# Antibody Fv variants against a bacterial DUF5655 domain-containing protein

The target is a bacterial DUF5655 domain-containing protein: MLLSLLSQYLEEVEAIINKLREVYVESYEEEVLAPDRINLQIRIRFLTGYLLELNEAVVVESAQLKYLSYRYHFQDKQNHLIFRYDNAPHFPNLDSFPHHKHLKNKVIATHKPSIDEVVQEVDRFITN

The starting Fv, with heavy (HC) and light (LC) chains each numbered sequentially: VH: QVQLVQSGAEVKKPGASVKVSCKASGYSFLPYLVNWMRQAPGQGLEWMGWISTEDRSTTYADKFQGRVTFTLDTSISTAYMELSRLRSDDTAVYYCARGPGPRPSLKYWGQGTLVTVSS VL: DVVMTQSPLSLPVTLGQPASISCRSSQSLLYKGGLSLLHWYLQKPGQSPQLLIYLAEFRLSGVPDRFSGSGSGTDFTLKISRVEAEDVGVYYCMQRFQTPLTFGQGTKLEIK

A model of the two together, with the target as the first chain:
């Protein structure tokens, strides 16, 4: 049985994804490793051709969600990167280390966005 | 993983009604469209309509309008299809299906329910 | 209603050889200059249909890479580069551009 904090989080993510209207949700996988530990993998194709991948490793620690790893990847139909947020420890010189955002030709400092913030950024990109 | 499990086979006489259940388990997506299809023996697939798990709104294919009713019991994650005034040409395997999200993409299918209508 | 027309309706193929299935819609399935709202399914003997290709061209995770989809608008093709025994069954295209959702007649693939 999942801890209530994780169950509530998963319900919140589901609500965010279910509000998307012009998409095909290719996969939505929740892997429960322990009552306090999950992996989440979501892959969404937009009817305009864009692809959004959302990957997280989440644990409950001290009554809080802790994101051991995350990768939020957004690309066009031709598989060219538009942006990606992740916390892979490859950029120690950024003030936000290990958190960073990839753009086509650069990596910039950023705090970790929520999935809701990522989805909103994607929506703004597609509708402009 | 999402599974759709349907009720068992039914044998009915012409003029009767049948109610087929479709229970979702393993994962729940709201809102969804639960679609119903049928397949007569040796024939292709025919879409009957859908019901939204969000607001219970329905869309029925014209062929079935007035004879089919879709309902939900969201407390047990179950959708129902009731077809009335059965005829022998309603003999078919009936399927429920849904996408992984709110769109009618038909990724997840039930195992099918054979309904036989004979005198 | 959108009419979906498949050809051929019967497709005997030698193991290891390629196969090609055509699907034509009576109207464009193209979403606002983006993707075409067409899916491909395989129904193996005694089983429910299974999704292979979504939005005309995208292979579902876990589907072998010998399957590919192409086409846009009204003309669509499913290809199998090398047919295997497990590929036997009936292939359907389906449009989700508008209600009622409609399927092609099916293409029965058999090993000859």
């Amino acid at each position: 049985m999942l801890l209530s904090l994780l169950s509530q989080y998963l319900e919140e993510v589901e609500a965010i994804i279910n509000k998307l209207r012009e998409v095909y949700v290719e996969s939505y996988e929740e892997e429960v490793l322990a009552p306090d530990r999950i992996n989440l993998q979501i892959r969404i194709r937009f009817l305009t051709g864009y692809l959004l991948e959302l990957n997280e490793a989440v644990v409950v620690e001290s009554a809080q969600l802790k994101y051991l790893s995350y990768r939020y990847h957004f690309q066009d139909k031709q598989n060219h990167l538009i942006f990606r947020y992740d916390n892979a420890p490859h950029f120690p010189n950024l003030d936000s280390f290990p958190h960073h955002k990839h753009l086509k030709n650069k990596v910039i400092a950023t705090h970790k966005p929520s999935i809701d913030e990522v989805v909103q950024e994607v929506d703004r990109f597609i509708t402009n | 993983q999402v599974q759709l499990v349907q009720s068992g086979a039914e044998v009915k006489k012409p003029g009767a009604s049948v109610k087929v259940s479709c229970k979702a388990s393993g994962y729940s997506f709201l809102p969804y469209l639960v679609n119903w299809m049928r397949q007569a023996p040796g024939q292709g697939l025919e879409w009957m309509g859908w019901i939204s798990t969000e607001d219970r709104s329905t869309t029925y294919a014209d062929k079935f309008q007035g004879r089919v009713t879709f309902t939900l019991d969201t407390s047990i994650s179950t959708a129902y299809m009731e077809l009335s005034r059965l005829r022998s040409d309603d003999t078919a395997v009936y399927y429920c299906a849904r996408g992984p999200g709110p769109r009618p993409s038909l990724k997840y299918w039930g195992q099918g329910t054979l309904v036989t209508v004979s005198s | 209603d959108v009419v979906m027309t498949q050809s051929p309706l019967s497709l005997p193929v030698t193991l290891g050889q390629p196969a090609s299935i055509s699907c034509r819609s009576s109207q464009s399935l193209l979403y606002k200059g983006g993707l075409s709202l067409l899916h491909w399914y395989l129904q193996k003997p005694g089983q429910s249909p299974q999704l292979l290709i979504y939005l005309a061209e995208f292979r579902l995770s876990g589907v072998p890479d010998r399957f590919s989809g192409s086409g846009s608008g009204t003309d669509f093709t499913l290809k199998i580069s090398r047919v295997e025994a497990e590929d036997v069954g009936v292939y359907y295209c389906m449009q989700r551009f508008q209600t009622p959702l409609t399927f092609g007649q099916g293409t029965k693939l058999e090993i000859k």

All structures and binding effects described here are computed predictions, not measurements.

## CDR loops of both chains

Problem: In CDR-H1, HC S28 grazes target E14, while HC F29 rests against target E14, N18 and Y28. What do HC S28L and F29L do together?

Solution: The pair is expected to reduce affinity, so the start remains the running best. The mutant has no reliable modelled structure, and neither substitution can be blamed alone.

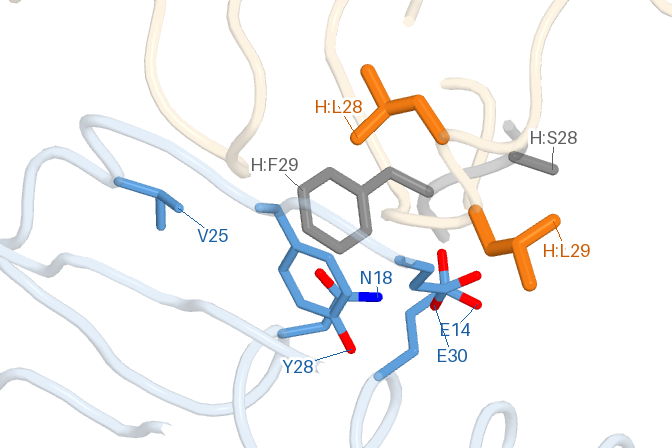
HC S28L and F29L near target E14, N18 and Y28, with old side chains gray, new ones orange and target residues blue. Here and below, any dashes link polar atoms that lie close in one sampled model; some don't hold up in repeat predictions, and the text doesn't count them.

Problem: HC E54 in CDR-H2 brushes target R21. LC Y31 in CDR-L1 hydrogen-bonds to target E22 and contacts target L47. How does HC E54D with LC Y31T fare?

Solution: This mutant is computed to be unfavorable. Its contacts are uncertain, but threonine may be too short to replace tyrosine's hydrogen bond and ring packing. The HC substitution could also contribute.

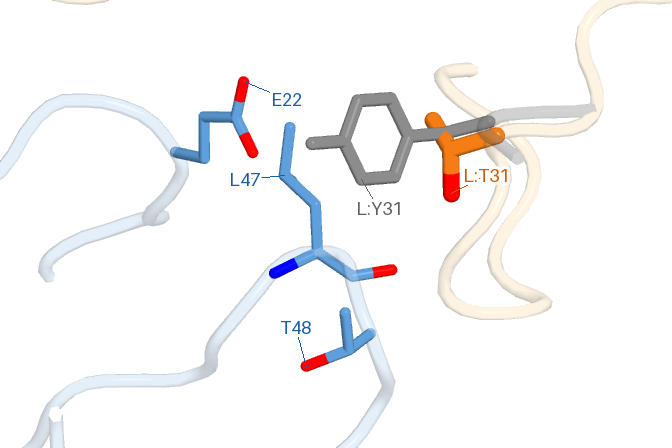
LC Y31T, overlaid on the earlier pose, with target E22, L47 and T48.

Problem: HC S105 in CDR-H3 lies against target Y24. What follows from HC S105L?

Solution: It is predicted to boost binding and becomes the running best. Leucine also meets target Y24, probably offering the ring more nonpolar surface. Elsewhere, HC L30 gains contacts with target I17, V25 and Y28, while LC L35 and L37 lose some of theirs.

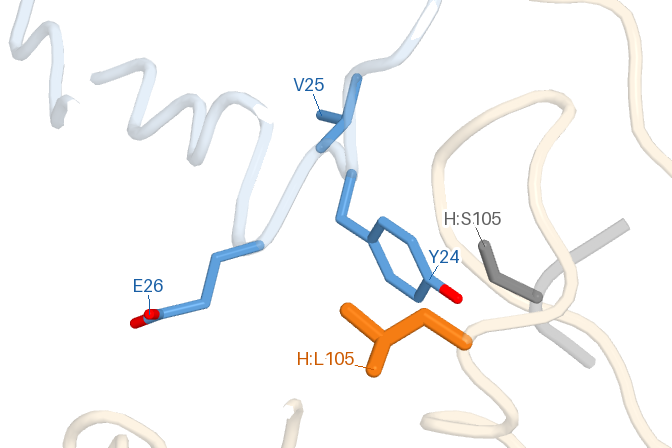
HC S105L with target Y24, V25 and E26.

## The light-chain face and heavy-chain loops

Problem: LC K32 in CDR-L1 forms a salt bridge with target E22, and LC F58 in CDR-L2 leans on target R45 and K77. What happens with LC K32R and F58Q?

Solution: The mutant is expected to reduce affinity sharply, and its placement is unresolved. Arginine keeps the charge but changes the geometry, while glutamine removes a ring suited to lying along long basic side chains. Either could matter.

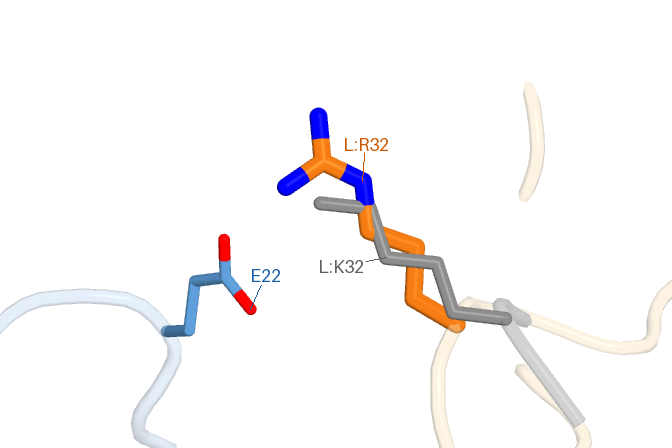
LC K32R, overlaid on the earlier pose, with target E22.

Problem: HC L105 contacts target Y24, while LC Y31 spans target E22 and L47. What is the effect of HC L105F with LC Y31W?

Solution: Together they are predicted to diminish binding. No dependable pose emerges. Either larger side chain might crowd its site, and tryptophan lacks tyrosine's hydroxyl for bonding to target E22.

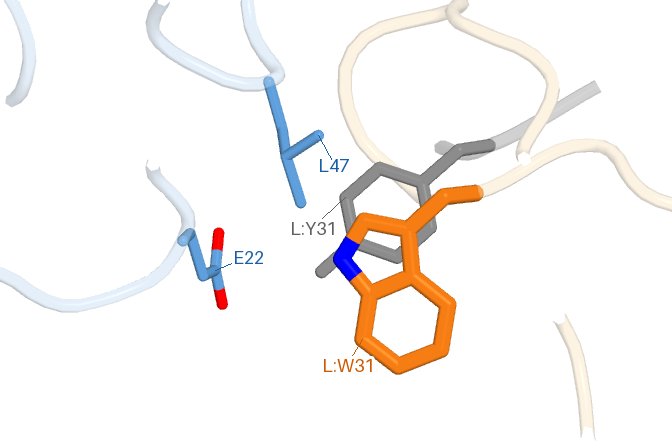
LC Y31W with target E22 and L47.

Problem: LC L55 in CDR-L2 sits against target Y24 and L47. How does LC L55K compare with the running best?

Solution: It is computed to be strongly unfavorable. The new contacts cannot be trusted, but a likely cause is the cost of placing a charge between an aromatic ring and a leucine.

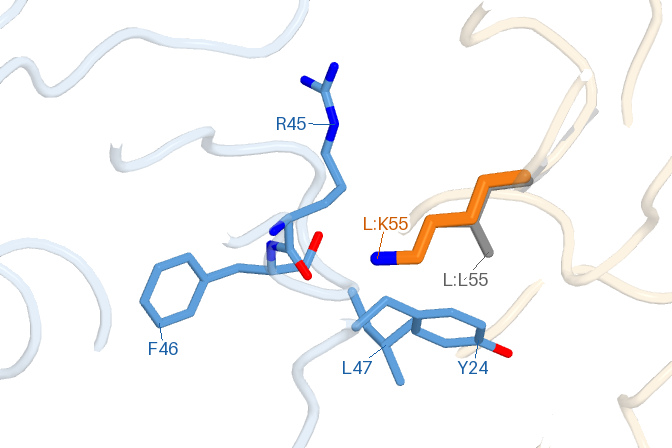
LC L55K, overlaid on the earlier pose, with target Y24, R45, F46 and L47.

Problem: HC R103 in CDR-H3 touches target Y24, and LC F58 touches target R45 and K77. What do HC R103N and LC F58N do?

Solution: They are predicted to diminish binding greatly, leaving no reliable pose. Both mutants that make LC F58 polar fare badly, suggesting that its ring matters, although neither isolates it.

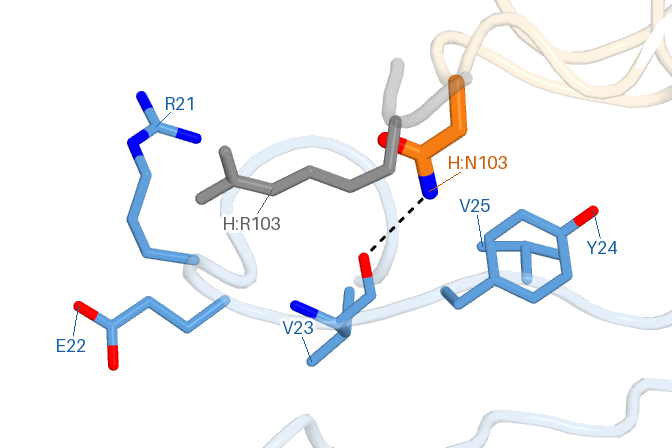
HC R103N with target R21 through V25.

Problem: HC F29 now contacts only target E14. Framework residue LC Y54 lies against target E26 and R45 and hydrogen-bonds to both. What comes of HC F29Y with LC Y54H?

Solution: This combination is computed to be highly unfavorable. Its structure is uncertain, but the shorter histidine may fail to reach both partners, and the added hydroxyl at HC 29 may carry its own cost.

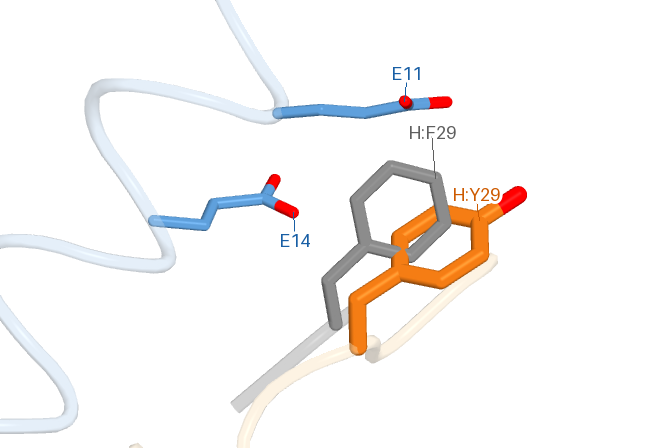
HC F29Y, overlaid on the earlier pose, with target E11 and E14.

## CDR-H1 and CDR-H3

Problem: HC F29 rests on E14 in a target helix. What happens when HC F29G removes the side chain?

Solution: The substitution is expected to enhance affinity and joins HC S105L in the running best. Glycine only skims target E14, while HC Y27 gains contact with target Y28. Less bulk or more backbone freedom may let the loop settle better.

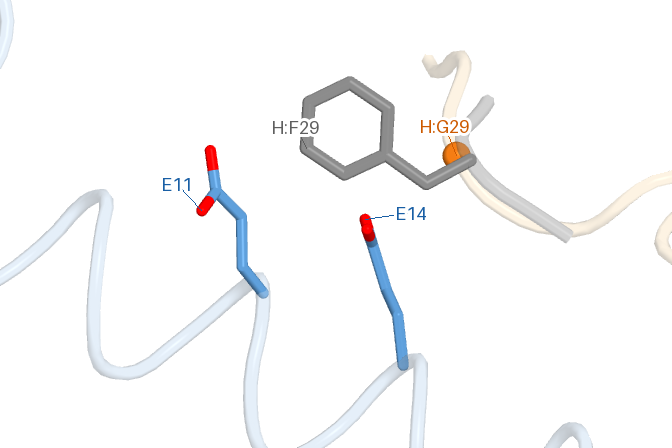
HC F29G with target E11 and E14.

Problem: HC L105 still lies against target Y24. What does the reversal HC L105S do in this background?

Solution: It is predicted to diminish binding, so leucine stays. Serine hardly reaches target Y24, and HC R103 comes close to the like-charged target R21. LC L35 and L37 regain interactions with target L47, apparently without compensating. Both directions of this swap support nonpolar packing at HC 105.

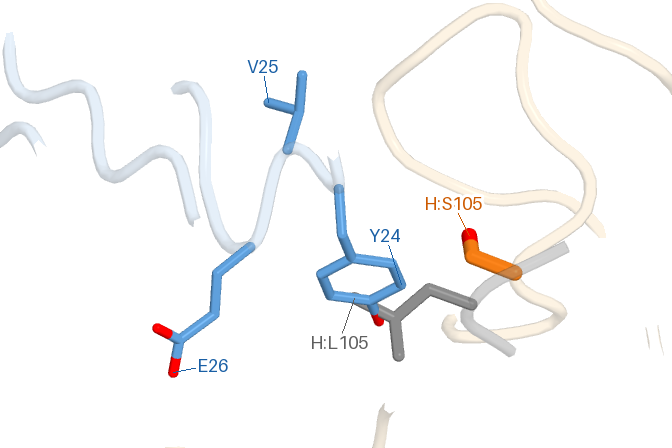
HC L105S with target Y24, V25 and E26.

Problem: HC R103 now touches target Y24 and L47. How does HC R103Y fare?

Solution: Predicted affinity is essentially unchanged, and the running best keeps arginine. Tyrosine instead contacts target E22 and V23, hydrogen-bonding to the backbone of the former. The exchanged interactions seem to be of similar value.

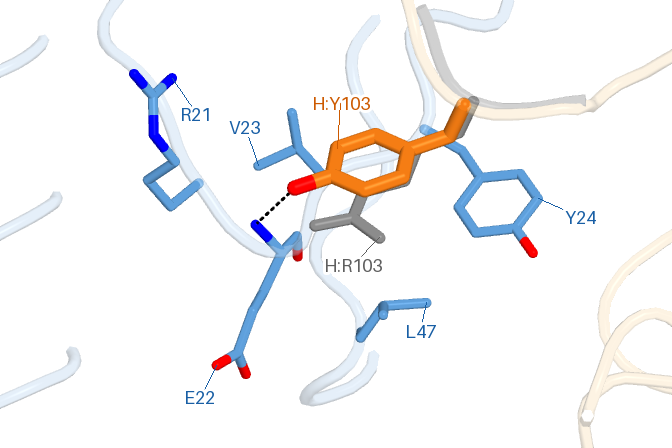
HC R103Y with target E22, V23, Y24 and L47.

## Light-chain framework and CDR-L1

Problem: LC Y54 hydrogen-bonds to the oppositely charged target residues E26 and R45. What results from LC Y54R?

Solution: It is expected to reduce affinity substantially. The mutant cannot be placed with confidence. Arginine could pair with target E26, but may repel target R45, whereas neutral tyrosine accommodates both.

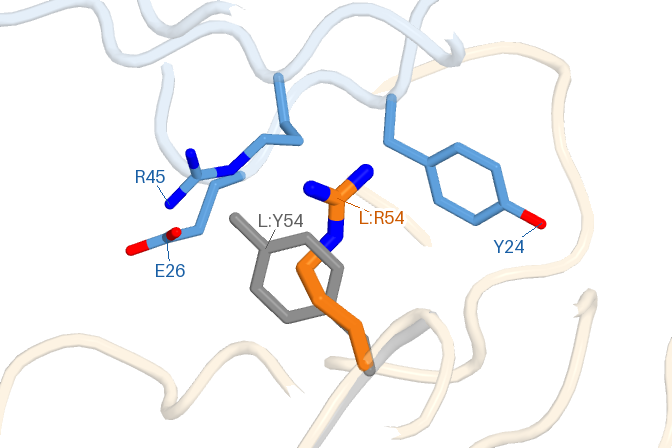
LC Y54R, overlaid on the earlier pose, with target Y24, E26 and R45.

Problem: LC G34 in CDR-L1 makes no consistent contact with the target. What does LC G34L do?

Solution: This substitution is computed to be favorable and is carried forward. Leucine reaches target loop residues L47 and T48, probably covering nonpolar surface that glycine cannot.

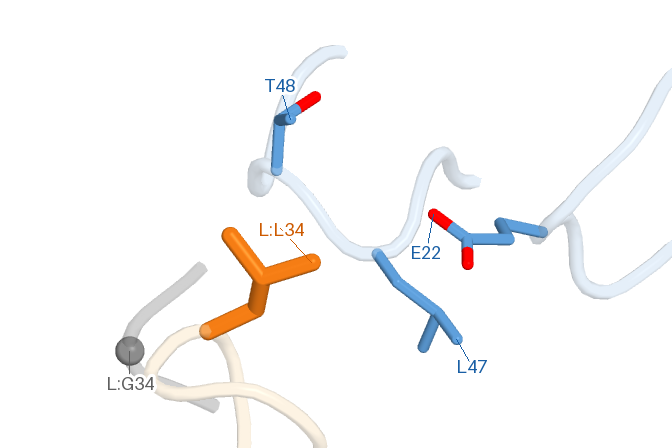
LC G34L with target E22, L47 and T48.

Problem: Nearby, LC Y31 lies against target E22 and L47, hydrogen-bonding to the glutamate. What is the effect of LC Y31N?

Solution: It is predicted to diminish binding severely. No trustworthy pose is available, but asparagine, though able to hydrogen-bond, lacks tyrosine's reach and ring. The earlier threonine and tryptophan mutants also fit a need for both ring and hydroxyl.

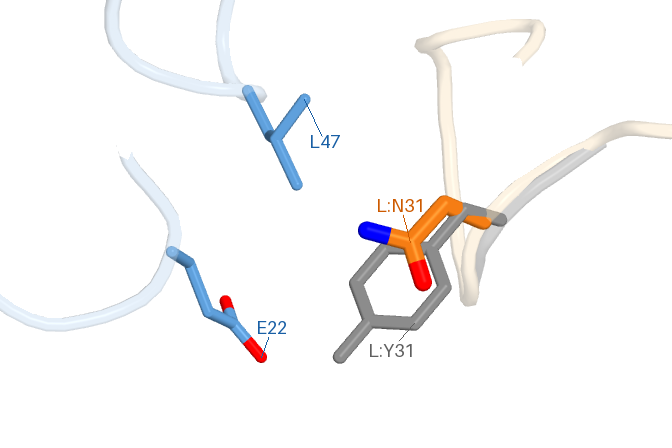
LC Y31N, overlaid on the earlier pose, with target E22 and L47.

## Around target Y24 and E26

Problem: HC R103 now hydrogen-bonds to the backbone of target V23 and touches target Y24. LC R96 in CDR-L3 hydrogen-bonds to that same tyrosine. What do HC R103H and LC R96D do together?

Solution: The pair is expected to enhance affinity, and both enter the running best. Histidine preserves arginine's contacts, while aspartate keeps the bond to target Y24 and also nestles against it. LC L35 regains its backbone hydrogen bond with target L47. Shorter side chains or less positive charge may suit this area, but neither substitution can be credited alone.

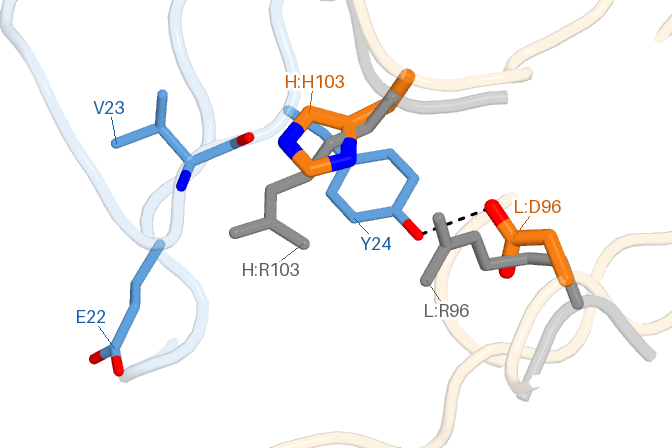
HC R103H and LC R96D with target E22, V23 and Y24.

Problem: LC Y54 still bonds to target E26 and R45. What does LC Y54H do without an accompanying substitution?

Solution: It is computed to be unfavorable, so tyrosine stays. Histidine touches both target residues but hydrogen-bonds only to E26. LC L60 and S61 also lose their interactions with target E26, so the cost probably reflects a thinner network around that glutamate.

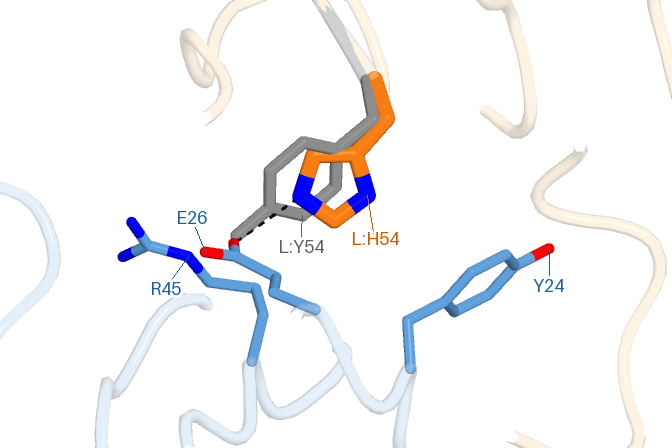
LC Y54H with target Y24, E26 and R45.

## The whole interface

The overall best design carries HC F29G, R103H and S105L with LC G34L and R96D. Together they are predicted to boost binding greatly over the start.

Its sequence is: VH: QVQLVQSGAEVKKPGASVKVSCKASGYSGLPYLVNWMRQAPGQGLEWMGWISTEDRSTTYADKFQGRVTFTLDTSISTAYMELSRLRSDDTAVYYCARGPGPHPLLKYWGQGTLVTVSS VL: DVVMTQSPLSLPVTLGQPASISCRSSQSLLYKGLLSLLHWYLQKPGQSPQLLIYLAEFRLSGVPDRFSGSGSGTDFTLKISRVEAEDVGVYYCMQDFQTPLTFGQGTKLEIK

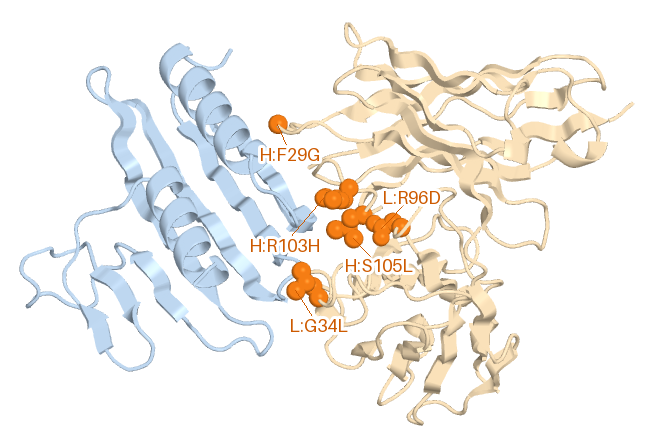
The final complex, with the target pale blue, the binder pale orange and side chains that differ from the start as orange spheres.

The predictions favor nonpolar coverage of target Y24, L47 and T48, supplied by leucines at HC 105, LC 55 and LC 34. They also favor tyrosine where packing and hydrogen bonding coincide: LC 31 against target E22 and L47, and LC 54 against target E26 and R45. Phenylalanine at LC 58 appears worth keeping, though that evidence comes from paired substitutions.

Beside the target helix, glycine is preferred at HC 29, with neighboring HC L30 providing packing. Histidine at HC 103 and aspartate at LC 96 are favored as a pair near target Y24, and HC 103 also tolerates tyrosine. The predictions argue against positive charge at LC 54 or 55, shorter replacements for either LC tyrosine, and serine at HC 105.